The starting design is a 68-residue helical minibinder that lays its second and third helices against a DUF402 domain-containing protein from Bacilli. Every structure here is a computed model, and every statement about binding is a prediction drawn from the modelled interface, not a measurement.

Target sequence: MNHQKIIERKIKYNGEVIEHPCFPLKVLDDELAILYHKITTSFEMPIGNSLLHIPKGSYTVAFYWHYKSYNVYVFRNSKHKVIGLYINIVKETEINTTAVTFKDLIIDIAIRPDGEYAVLDQDELTEPLNQFENGTVNVVLNQLIDSILDIKYFTIRESEKVLRQNRGV

Starting binder: MNLTPEELAEAMFQIYVALRKKYKPTTYRESMDVFFKTMRILREIYADMLTDEVIEILYSKMDAYENQ

A model of the two together, with the target as the first chain:
Amino acid sequence: MNHQKIIERKIKYNGEVIEHPCFPLKVLDDELAILYHKITTSFEMPIGNSLLHIPKGSYTVAFYWHYKSYNVYVFRNSKHKVIGLYINIVKETEINTTAVTFKDLIIDIAIRPDGEYAVLDQDELTEPLNQFENGTVNVVLNQLIDSILDIKYFTIRESEKVLRQNRGV
Amino acid sequence: MNLTPEELAEAMFQIYVALRKKYKPTTYRESMDVFFKTMRILREIYADMLTDEVIEILYSKMDAYENQ
Repeated sequence: MNHQKIIERKIKYNGEVIEHPCFPLKVLDDELAILYHKITTSFEMPIGNSLLHIPKGSYTVAFYWHYKSYNVYVFRNSKHKVIGLYINIVKETEINTTAVTFKDLIIDIAIRPDGEYAVLDQDELTEPLNQFENGTVNVVLNQLIDSILDIKYFTIRESEKVLRQNRGV
Repeated sequence: MNLTPEELAEAMFQIYVALRKKYKPTTYRESMDVFFKTMRILREIYADMLTDEVIEILYSKMDAYENQ
């Protein structure tokens, strides 16, 4: 039973709101949040010529920044090994004591532990990527691809630190 | 002439230490910025020598430095 829950509130591009209760591992004012939640249903993501499998019993360590146009999910299995990462391109991330809210911009990146990645959901766009959101999503996507290994290394390292800091309680 | 992963990681770590001494980060955001700046510089200098094995050793050195 968790007495300190915070809601992840995803506003989809079509306006649908999806909420998940999470456990806050770290919250720095309205600038940064790192949240935890268990994965209760397995899922898969296509990367290259095969699927990345995230089994039931895994968990997510999710990173949100008020000032960034993306968030990052680090997936760890029940043995605490990193099994994948996922980057959502977003806007208007707001962080407070009750919720982390962001507007999803459709395009996502799935990443294997070795850094191989795939850009997801481009086929859901109704206009060219370079015109979508006045071209800003294309700019963010290119910047993310250029920094993908650095983002992977930072979030993996930070997820280990925050998990360690929360074990001692 | 060939450096071991430990020797490579130590050389890379010294760049991190120099940047920490230059910028003297005091907040989480500032520390994160120094980390990303370090990794960008290391990728430019070392390119494909920045292997997963070297990076793992480098992270251990960074963690020890940050916790002293």

The site consists of a target helix and the strands and loop beside it. On binder helix 2, F35, F36 and M39 cover target D150, I151, Y153 and F154, while binder R43 forms a salt bridge with target D150. Binder Y28 reaches the strands, and binder R29 and M32 meet the loop. From helix 3, D52, I55 and Y59 gather around target Y153, while binder D63 and E66 pair with target R157.

Binder M32 rests against target W65, K68 and F154. What happens with the swap M32L?

Prediction: Binding is reduced, and the variant has no reliable pose. Leucine is also hydrophobic, but its shorter, branched side chain may fit this spot less well.

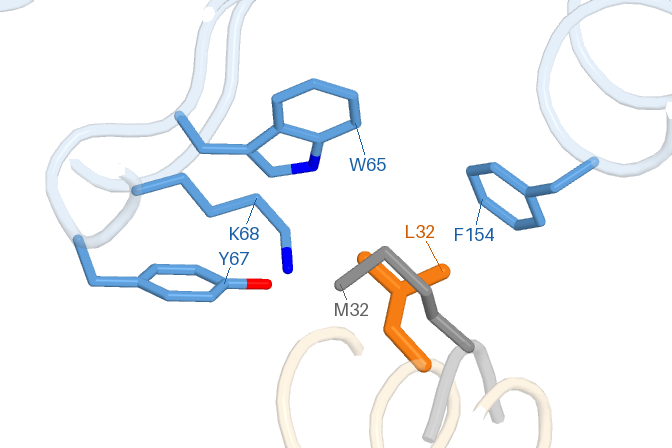
M32L beside target W65, Y67, K68 and F154, with the old side chain gray, the new one orange and target residues blue. These views use one predicted model apiece and draw its polar contacts as dashes; the description keeps to bonds found in a majority of the models.

Binder Y28 lies against target K26, L28, L32, F154 and E158, and hydrogen-bonds to E158. How does Y28D fare?

Prediction: Binding is reduced. The model cannot place this variant with confidence, but a small, charged aspartate is probably a poor substitute for a ring covering a largely nonpolar patch.

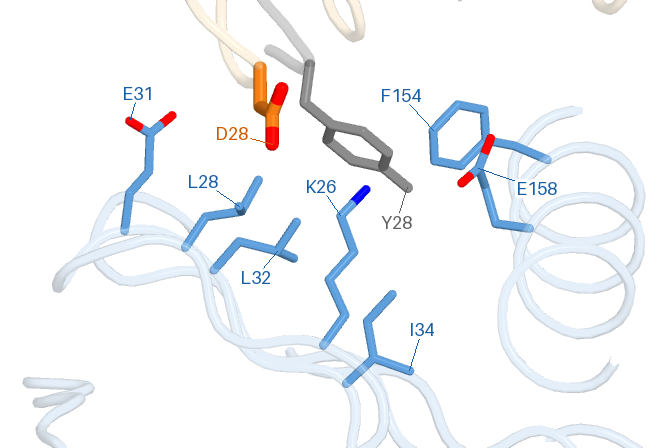
Y28D among target K26, L28, L32, F154 and E158.

Binder M62, on helix 3, makes no consistent contact with the target. Does M62Y matter?

Prediction: Binding is greatly reduced, with no dependable pose. The contacts do not explain this result.

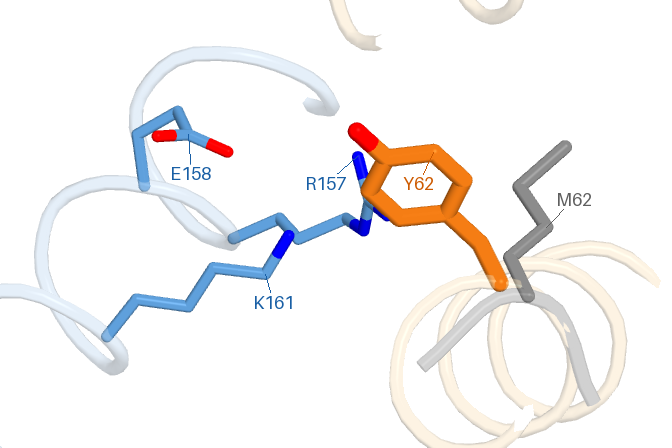
M62Y near target R157, E158 and K161, with the variant overlaid on the earlier pose.

Binder D63, on helix 3, forms salt bridges with target R157 and K161. What follows from D63P?

Prediction: Binding is greatly improved, and this variant becomes the best design so far. Proline only grazes target Y153 and R157. Elsewhere, binder M32 gains contact with target Y67, and binder Y59 gains a hydrogen bond to the backbone of target L149. Proline restricts the backbone and often bends or ends a helix, so it may help by letting other residues seat better. D63P is carried forward.

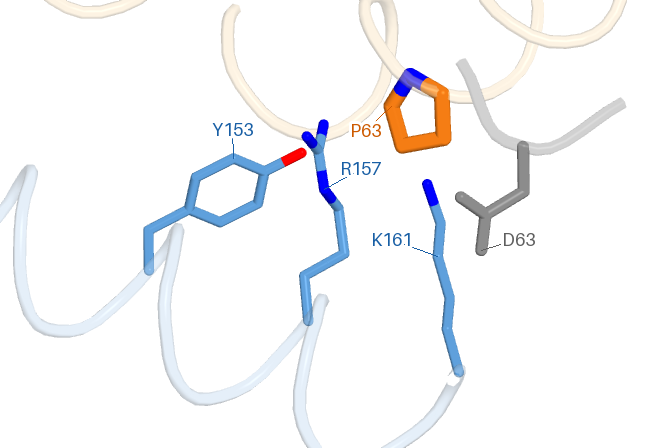
D63P beside target Y153, R157 and K161.

Binder M39, on helix 2, leans on target D150. What does M39F do?

Prediction: Binding is sharply reduced relative to the D63P design. No trustworthy pose emerges. A rigid ring may be too bulky for a space that flexible methionine can adapt to.

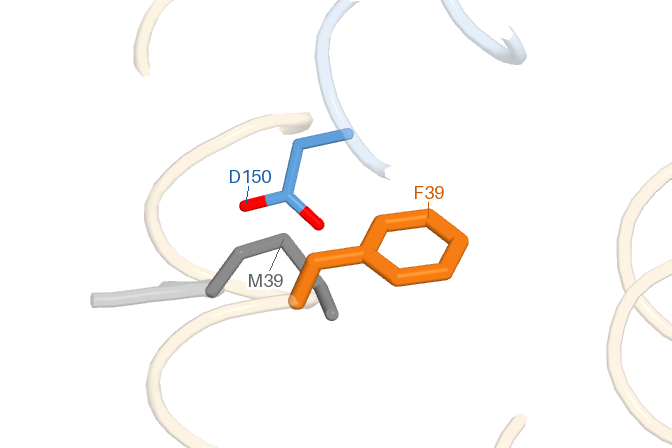
M39F next to target D150.

Binder Y59 now hydrogen-bonds to the backbone of target L149 and D150 and to the D150 side chain. It also rests on target Y153 and bonds to it through its own backbone. How does Y59F compare?

Prediction: Binding is greatly reduced. Phenylalanine keeps both interactions with target Y153 but loses the bonds to L149 and D150. Since the swap removes only a hydroxyl, that group appears to be an important anchor.

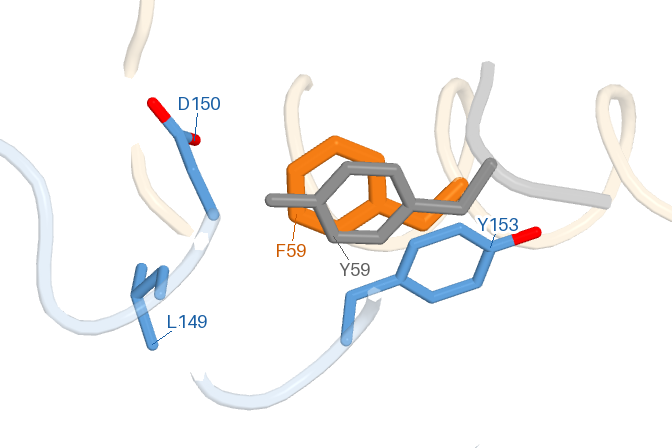
Y59F with target L149, D150 and Y153.

Binder F35, on helix 2, sits against target D150, Y153 and F154. What is the effect of F35Y?

Prediction: The swap leaves binding much reduced. Tyrosine keeps contact with target F154 and hydrogen-bonds to the D150 backbone, but binder Y59 loses bonds to target L149, D150 and Y153. The added hydroxyl seems to compete with binder Y59, so one new bond disrupts a more useful network.

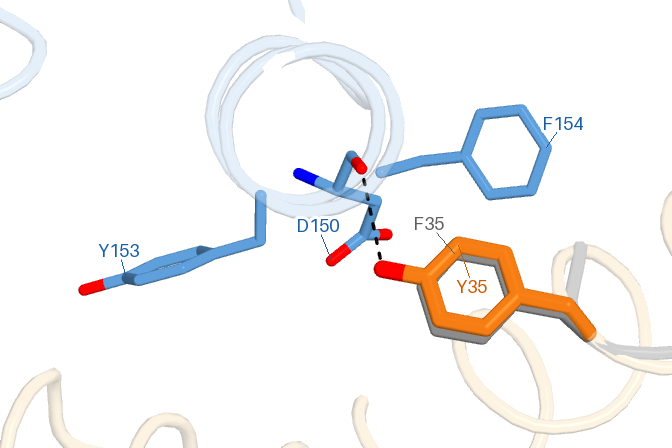
F35Y against target D150, Y153 and F154.

In the best design so far, binder D52 on helix 3 only brushes target L149. What comes of D52N?

Prediction: Binding is strongly reduced, and the pose is uncertain. The swap removes a negative charge with little change in size, and so light a contact does not account for the loss.

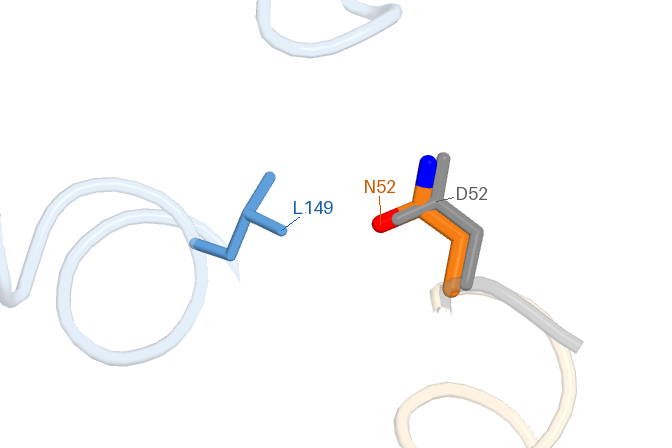
D52N near target L149, with the variant overlaid on the earlier pose.

Binder Y59 hydrogen-bonds to target L149 and D150 and lays its ring on Y153. What happens with Y59D?

Prediction: Binding is greatly reduced. Aspartate hydrogen-bonds to target Y153 and touches Y153 and R157, but the bonds to L149 and D150 are gone. Binder F35 also trades target D150 for R157. Together with Y59F, this suggests that the position needs a hydrogen-bond donor held at the end of a long side chain.

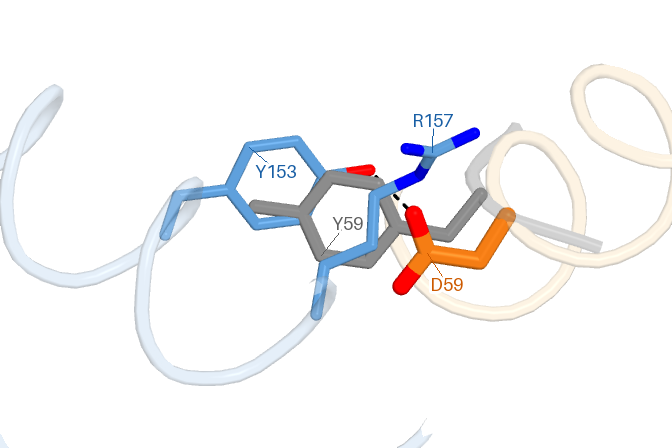
Y59D beside target Y153 and R157, with the old binder overlaid on the new pose.

Binder M39 contacts the acidic target residue D150. How does M39K fare?

Prediction: Binding is markedly reduced, with no reliable pose to show a salt bridge. As both phenylalanine and lysine lose ground here, the position may need a side chain that is at once flexible and uncharged.

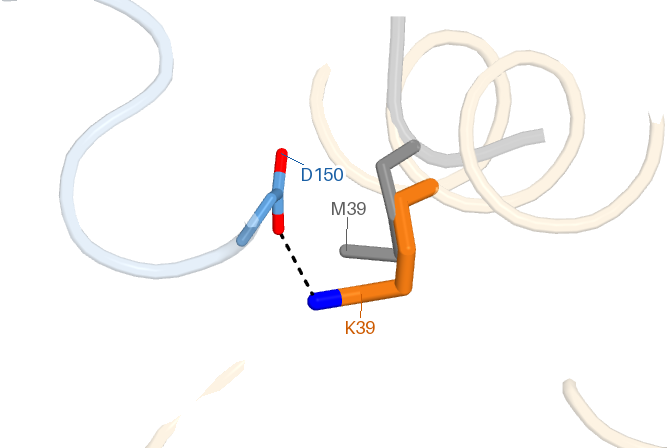
M39K next to target D150.

Binder E66, near the end of helix 3, forms a salt bridge with target R157. What does E66W do?

Prediction: Binding is reduced by a wide margin. Tryptophan settles against target F154 and E158, but the salt bridge disappears. Binder M32 also loses target Y67 and K68, and binder F35 loses target D150. The large ring may make its contacts at the cost of unseating helix 2.

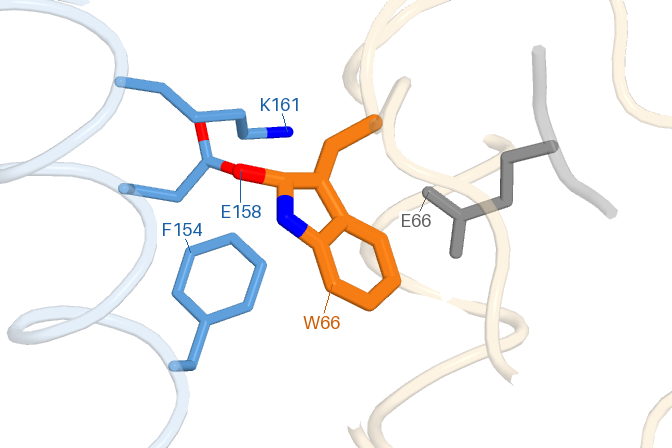
E66W near target F154, E158 and K161, with the old binder overlaid on the new pose.

Binder R29, on helix 2, lies along target Y67. What follows from the charge reversal R29E?

Prediction: Binding is reduced. The new glutamate sits close to target E31, and the like charges probably repel. Binder D33 gains a salt bridge with target K68, but binder M32 loses its contact with target Y67.

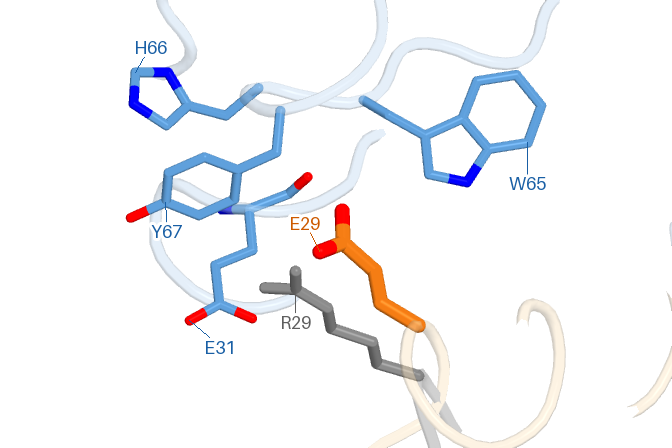
R29E among target E31, W65, H66 and Y67.

Binder M32 now touches target W65, Y67, K68 and F154. How does M32E compare?

Prediction: Binding is improved, making the variant with both D63P and M32E the best design so far. Glutamate hydrogen-bonds to target W65 and Y67, forms a salt bridge with K68, and still rests against Y67 and F154. Its carbon stem probably preserves some of methionine's packing, while its carboxylate engages polar groups that neither methionine nor leucine can satisfy.

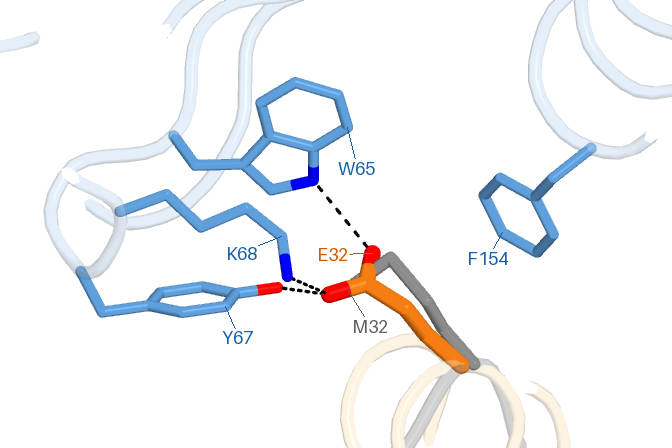
M32E with target W65, Y67, K68 and F154.

Binder Y28 still covers target K26, L28, L32 and F154 and bonds to E158. What does Y28D do alongside D63P and M32E?

Prediction: Binding is greatly reduced. Aspartate forms a salt bridge with target K26 and touches L28, but the binder shifts. Its A64 and Y65 gain contacts, while its F35 leaves target D150 and Y153 and its Y59 loses the bond to target L149. The tyrosine ring likely holds the pose by spanning the target's strands and helix.

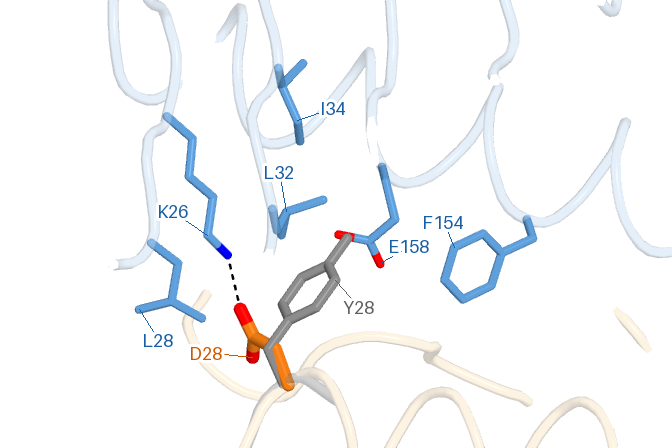
Y28D among target K26, L28, L32, I34, F154 and E158.

Binder F36, on helix 2, presses against target D150, I151 and F154. What is the effect of F36L?

Prediction: Binding is sharply reduced. Of those partners, leucine keeps only D150. Binder R40 gains a salt bridge with target D150, but binder E32 loses its hydrogen bonds to target W65 and Y67, and binder R29 loses a salt bridge with target E31. The full ring seems necessary to fill the hydrophobic patch and keep helix 2 aligned with the loop.

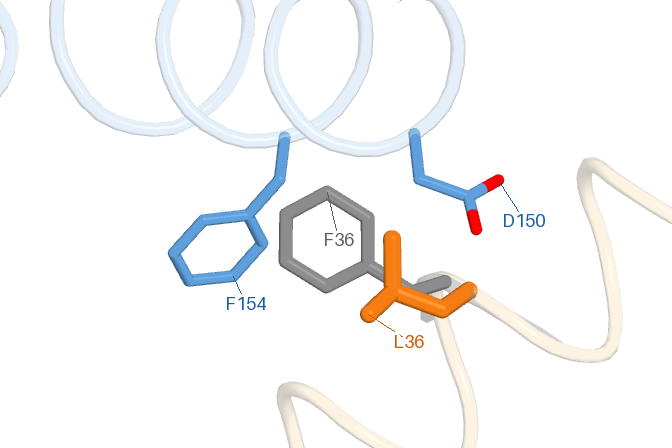
F36L beside target D150 and F154, with the old binder overlaid on the new pose.

Binder P63 makes only glancing contact with target Y153 and R157. What happens when P63D restores the starting residue?

Prediction: Binding is greatly reduced. Aspartate regains the salt bridge with target R157, yet binder R29 loses target E31, binder F35 loses target D150, and binder Y59 loses its bond to target L149. This supports the idea that proline acts through the seating of the whole interface.

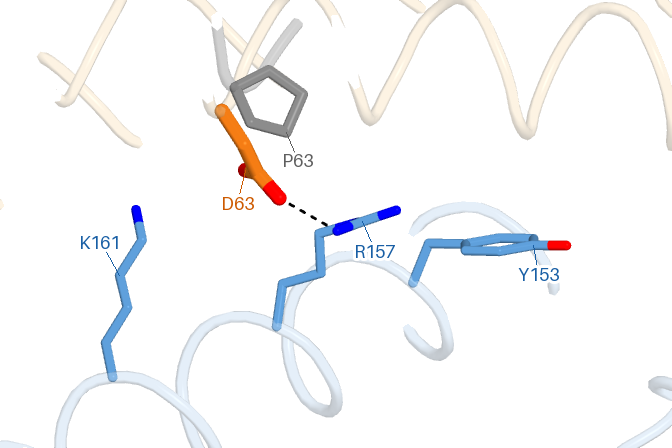
P63D beside target Y153, R157 and K161.

The best design overall carries M32E and D63P. Its predicted binding is greatly improved over the start, and its interface is modelled with confidence.

Final binder: MNLTPEELAEAMFQIYVALRKKYKPTTYRESEDVFFKTMRILREIYADMLTDEVIEILYSKMPAYENQ

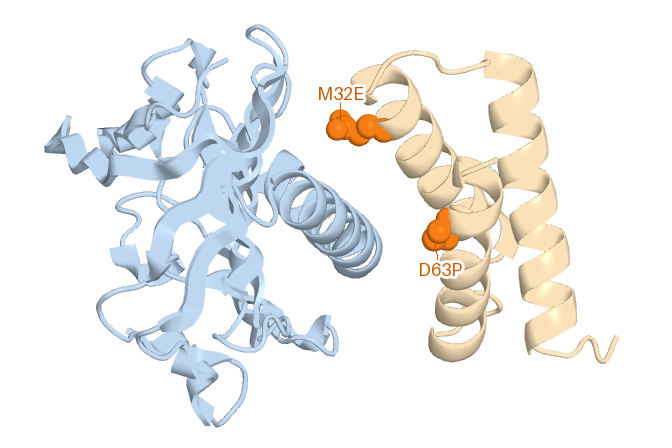
The final complex, with the target pale blue, the binder pale orange and the side chains changed by M32E and D63P shown as orange spheres.

For this target, the predictions favor an aromatic core on binder helix 2, with Y28 spanning the target's strands and helix, and F35 and F36 flanking target F154. Around that core, they favor binder E32 facing target W65, Y67 and K68, binder R29 beside target E31, and a flexible, neutral M39 on the binder against target D150. On binder helix 3, they favor Y59, whose hydroxyl reaches the target backbone, and proline at position 63. The salt bridges from binder R43 to target D150 and from binder E66 to target R157 persist, although no variant tests R43.

In the binder, the predictions argue against shrinking the rings at 28 and 36, adding a hydroxyl at 35 or removing the one at 59. They also disfavor an acid at 29, leucine at 32, lysine at 39, asparagine at 52 and bulky rings at 39, 62 or 66. A new hydrogen bond or salt bridge is favored when the rest of the interface stays in place.